Target, a DM13 domain-containing protein from Cyanobacteriota: MGAFSGTNDHTTSGNVGVAIIAGVGGDLAFQNFTTDAEGELNGYLTINGDLSKQTVDLGPLPAVEGSFNVSFPGDTDISLFDTVVVATGETGVGAARVP

Starting binder, a nanobody numbered sequentially along its chain: QVQLVESGGGLVQPGGSLRLSCAASGSIAPLSRMGWYRQAPGKQRELVAHIGRSGSTKYADSVKGRFTISRDNAKNTVYLQMNSLKPEDTAVYYCNEEAGKFDFDGGGLEYTISSWGQGTQVTVSS

The site comprised target strands and adjoining loops. The binder's CDR3 lay across the strand residues Val85 and Ala95 and followed the loop from Gly49 to Ser52 of the target. CDR1 met target Tyr44, Leu51 and Thr55, while CDR2 faced target Glu90. All structures and changes in binding were computed, not measured. Each mutant was built on the baseline, the best design up to that point.

## Mutant 1

Relative to the baseline, Lys101 to Ser with Phe104 to Trp made the predicted interaction much weaker. Lys101 had rested against target Asp50, and Phe104 against target Ser5, Thr83, Ala95, Ala96 and Arg97. The mutant could not be placed reliably, and the effects of lost charge and a larger ring could not be separated.

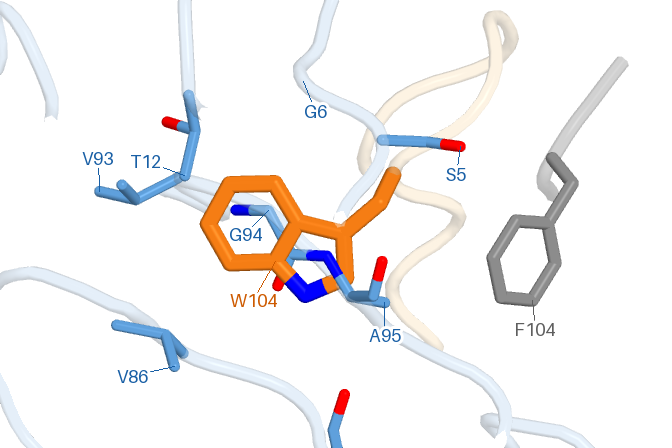
Phe104 to Trp, overlaid on the baseline pose, with the old side chain gray, the new one orange and target residues including Ser5 and Ala95 blue. Each close-up shows one of several predicted models, with close polar atoms joined by dashes; the text goes by what most predictions agree on, which may be fewer bonds.

## Mutant 2

With Phe104 to Tyr and Leu109 to Gln, the binder was predicted to hold the target far less firmly. Leu109 had contacted target Leu51 and Gly92. No dependable complex emerged; both substitutions added polarity to packed side chains, and either could have been responsible.

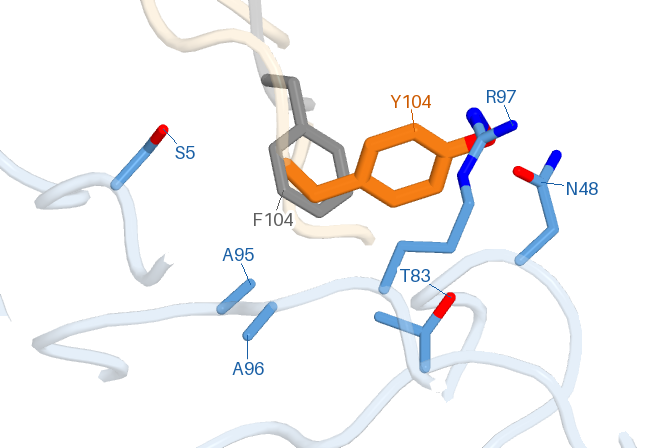
Phe104 to Tyr beside target Ser5, Thr83, Ala95 and Arg97.

## Mutant 3

Arg53 to Leu with Phe102 to Met gave a much poorer predicted binder. Arg53 had made a backbone hydrogen bond to target Glu90. Phe102 had nestled among target Thr7, Gly49, Val85, Gly94 and Ala95, also pairing its backbone with Gly49. The new arrangement was uncertain, and neither substitution could be blamed alone.

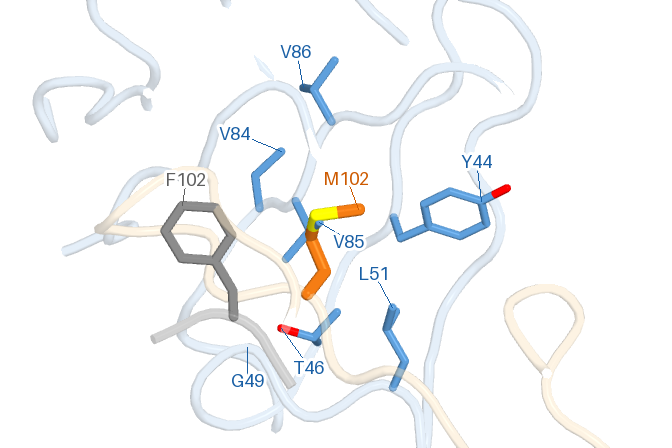
Phe102 to Met, overlaid on the baseline pose, near target Gly49, Leu51 and Val85.

## Mutant 4

Phe104 to Met with Leu109 to Ile greatly weakened the modelled interaction. Whether the contacts around target Ala95 and Leu51 survived was unresolved. Both replacements were hydrophobic, suggesting that shape also mattered at one or both positions.

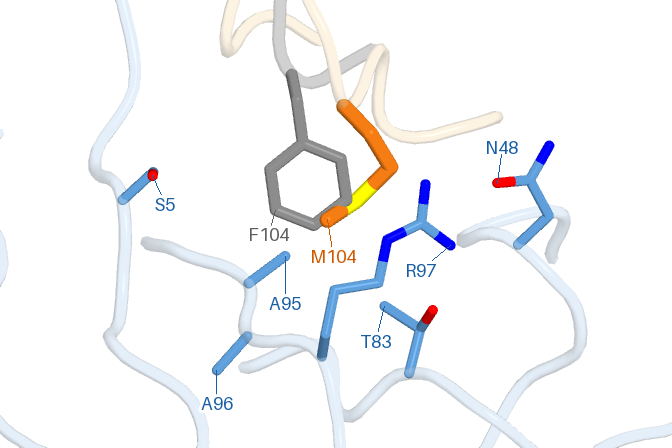
Phe104 to Met among target Ser5, Thr83, Ala95 and Arg97.

## Mutant 5

With Phe104 to Leu alone, the binder was expected to hold the target less firmly. No reliable geometry was obtained, but leucine probably covered less of the target surface between Ser5 and Arg97 than the flat ring had.

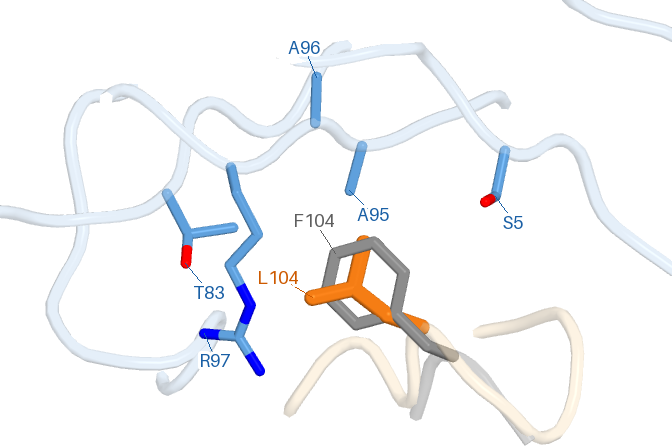
Phe104 to Leu with target Ser5, Thr83, Ala95, Ala96 and Arg97.

## Mutant 6

Tyr111 to Gly made the nanobody a far poorer predicted binder. It removed a hydrogen bond to the backbone of target Glu90, and the complex became ill defined. Lost bulk or a more flexible CDR3 may have mattered as much as that bond.

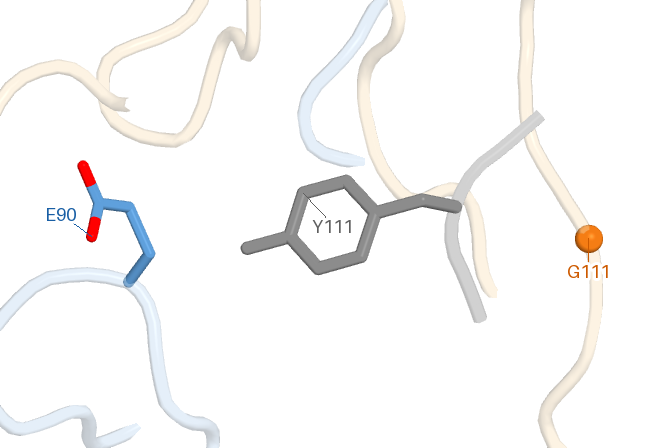
Tyr111 to Gly, overlaid on the baseline pose, with target Glu90.

## Mutant 7

Relative to the baseline, Ser54 to Leu with Ser56 to Thr made the predicted interaction stronger. Both serines had hydrogen-bonded to target Glu90. Leu54 instead leaned on target Gly89, while Thr56 only grazed Glu90. Nonpolar cover over the glycine may have outweighed the lost bonds, although neither substitution was tested alone. Both were carried forward.

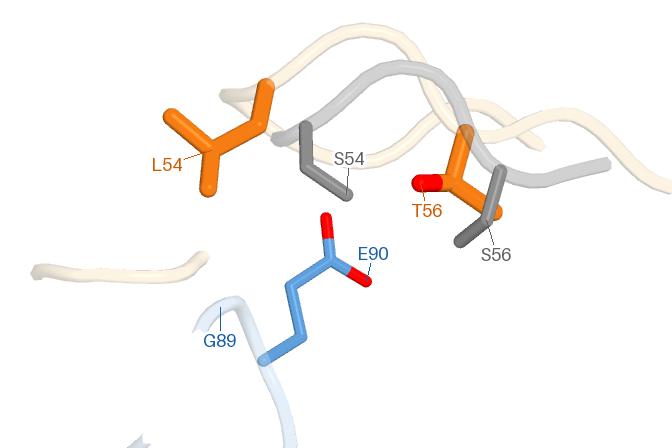
Ser54 to Leu and Ser56 to Thr beside target Gly89 and Glu90.

## Mutant 8

With Phe104 to Leu on this new baseline, the binder's computed hold was less firm. Leucine kept target Ala95 and Arg97 but no longer reached Ser5 or Thr83, consistent with a need for the broader ring. Binder Gly106 also lost a hydrogen bond to target Asn8. New bonds from binder Gly55 and Thr56 to Glu90, and contact between Phe102 and target Val93, did not compensate.

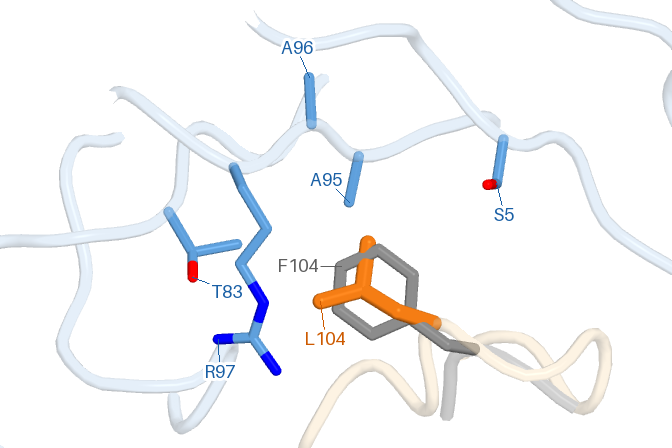
Phe104 to Leu against target Ser5, Thr83, Ala95 and Arg97.

## Mutant 9

Phe102 to Ile produced a much poorer predicted binder, with no settled placement. A short, branched side chain presumably could not replace the ring that had lain against target Gly49, Val85 and Gly94.

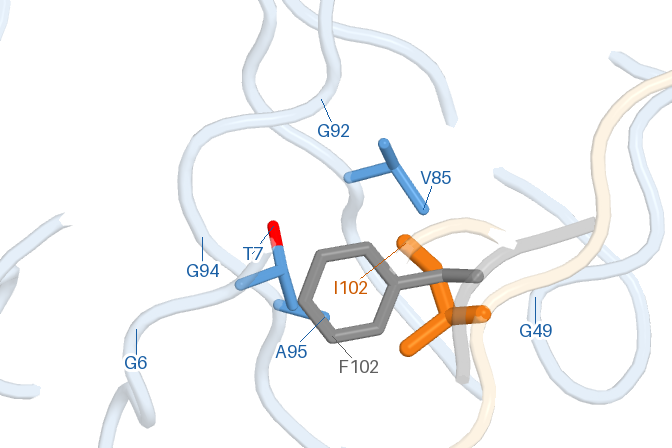
Phe102 to Ile among target Thr7, Gly49, Val85 and Gly94.

## Mutant 10

Leu109 to Arg made the computed interaction far weaker. Its new contacts could not be assigned, but a long, charged side chain probably suited the nonpolar patch at target Leu51 and Gly92 poorly.

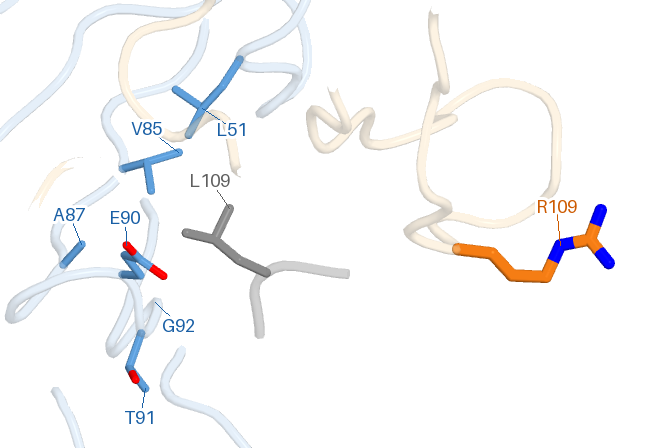
Leu109 to Arg, overlaid on the baseline pose, near target Leu51, Ala87 and Gly92.

## Mutant 11

With Phe102 to Gln, the binder was predicted to grip the target much less firmly. No trustworthy complex showed what replaced the packing around target Val85 and Gly94. Taken with isoleucine, this polar replacement suggested that the position needed aromatic shape as well as hydrophobicity.

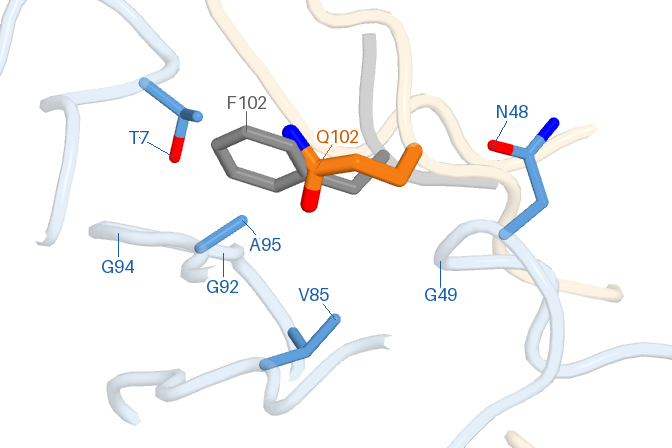
Phe102 to Gln with target Thr7, Gly49, Val85 and Ala95.

## Mutant 12

Arg53 to Gln made the nanobody a better predicted binder and entered the baseline. The backbone bond from this position to target Glu90 persisted. Binder Gly55 and Thr56 gained hydrogen bonds to Glu90 and Phe104 gained contact with target Ala96, while Tyr111 lost its bond. The unchanged local contact did not explain the gain, which may have come from CDR2 settling differently.

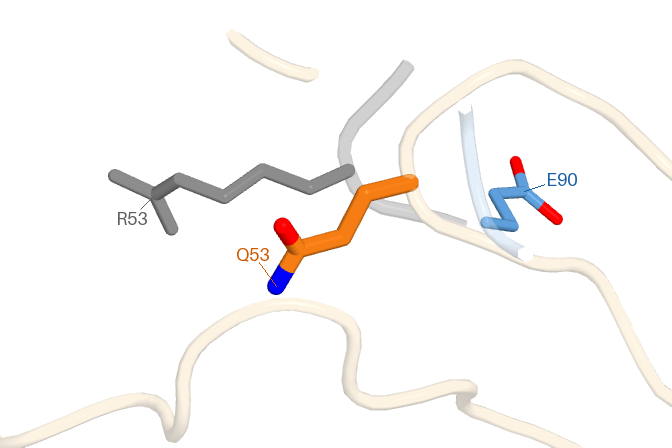
Arg53 to Gln beside target Glu90.

## Mutant 13

Relative to the baseline, Pro30 to Leu made the modelled interaction much weaker. This CDR1 proline had sat against target Tyr44 and Thr55. The mutant's position was uncertain; proline's compact ring may have both fitted the tyrosine and stiffened the loop.

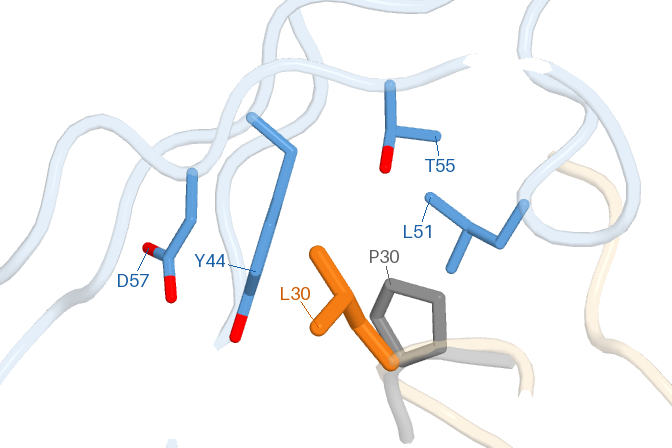
Pro30 to Leu near target Tyr44, Leu51, Thr55 and Asp57.

## Mutant 14

With Gly52 to Leu, the binder was expected to hold the target less firmly. Leucine pressed against target Glu90, which glycine had scarcely reached, but binder Gln53 lost its backbone bond to that residue. Nonpolar bulk beside the carboxylate probably disturbed its polar contacts.

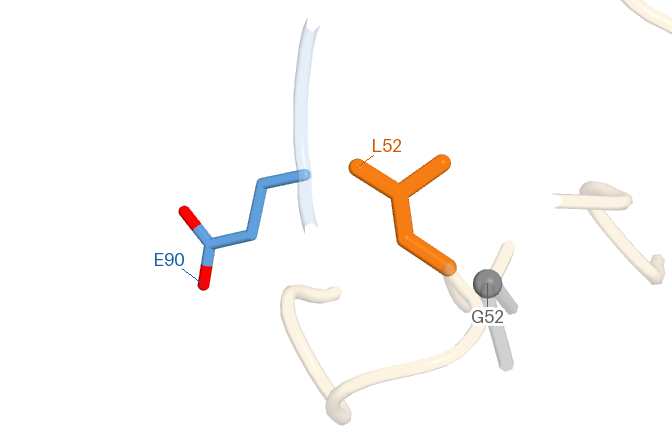
Gly52 to Leu next to target Glu90.

## Mutant 15

Phe104 to Gln yielded a far poorer predicted binder, without a well-defined complex. A flexible amide seemed unable to substitute for the ring spanning target Ser5, Thr83 and Ala95 through Arg97.

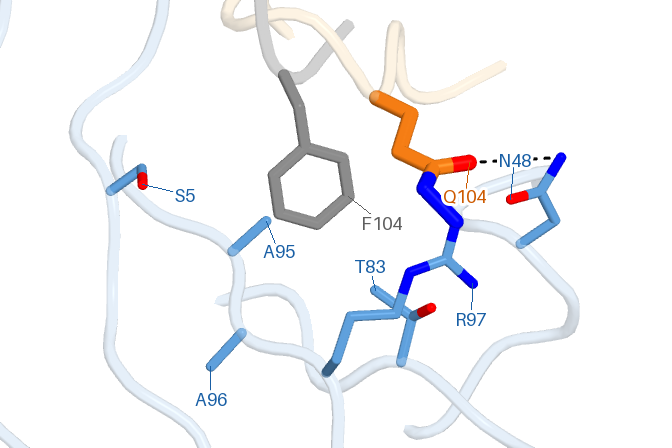
Phe104 to Gln among target Ser5, Thr83, Ala95 and Arg97.

## Mutant 16

Gly100 to Pro left the predicted interaction about as strong as before and was not retained. Proline kept the backbone hydrogen bond with target Leu51 and added packing against it, but binder Leu109 lost its own contact with Leu51. The two changes may have cancelled.

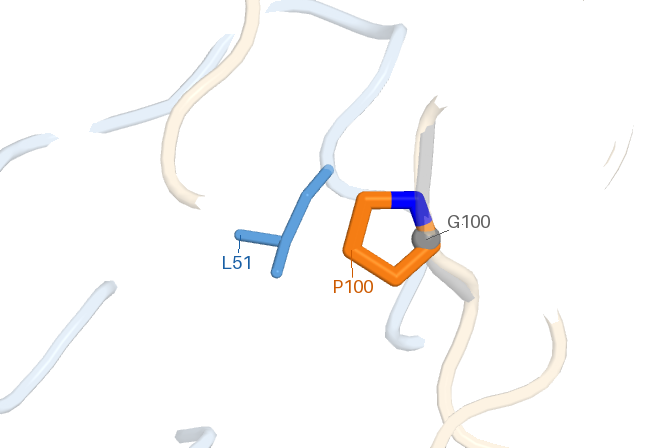
Gly100 to Pro beside target Leu51.

## Mutant 17

With Gly52 to Ser, the binder was predicted to hold the target more firmly, and the substitution was kept. Serine both touched and hydrogen-bonded to target Glu90, and Tyr111 regained its bond to that residue's backbone. Binder Gln53, Leu54 and Gly55 lost backbone bonds to Glu90. A small hydroxyl apparently suited the carboxylate better than either glycine's empty space or leucine's bulk.

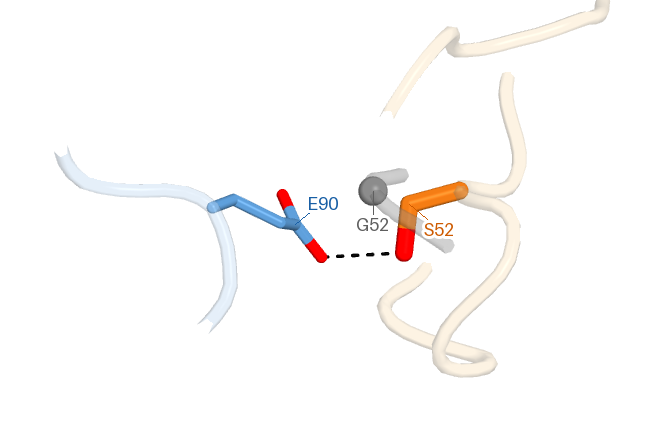
Gly52 to Ser with target Glu90.

## Final design

The best design overall was: QVQLVESGGGLVQPGGSLRLSCAASGSIAPLSRMGWYRQAPGKQRELVAHISQLGTTKYADSVKGRFTISRDNAKNTVYLQMNSLKPEDTAVYYCNEEAGKFDFDGGGLEYTISSWGQGTQVTVSS

It carried Gly52 to Ser, Arg53 to Gln, Ser54 to Leu and Ser56 to Thr, all in CDR2. Its predicted binding was far better than that of the starting design, although confidence in the modelled interface was only moderate.

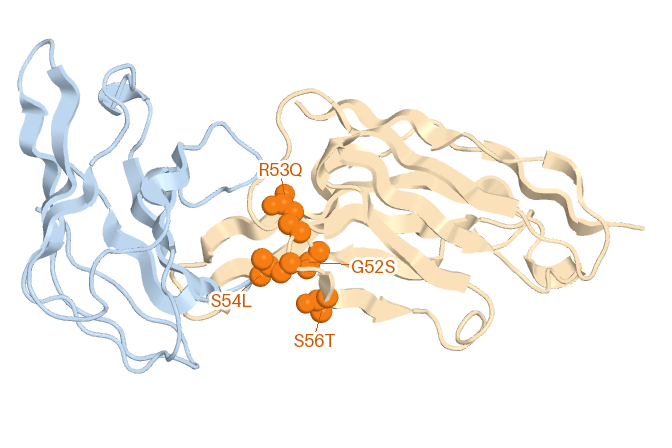
The final complex, with the target pale blue, the binder pale orange and the substituted side chains as orange spheres.

The predictions favored a hydrophobic CDR3 anchor: Phe102 over target Gly49, Val85 and Gly94, Phe104 across target Ser5, Thr83, Ala95 and Arg97, and Leu109 against target Leu51. They also favored keeping Pro30 against target Tyr44 and Tyr111 near target Glu90. Binder position 100, which bonded through its backbone, accepted glycine or proline.

Around target Gly89 and Glu90, the predictions favored a small hydrogen-bond donor at binder position 52, neutral glutamine over arginine at 53, and the pairing of Leu54 with Thr56. They argued against aliphatic or amide replacements for either phenylalanine, arginine at 109, glycine at 111, and leucine at 30 or 52.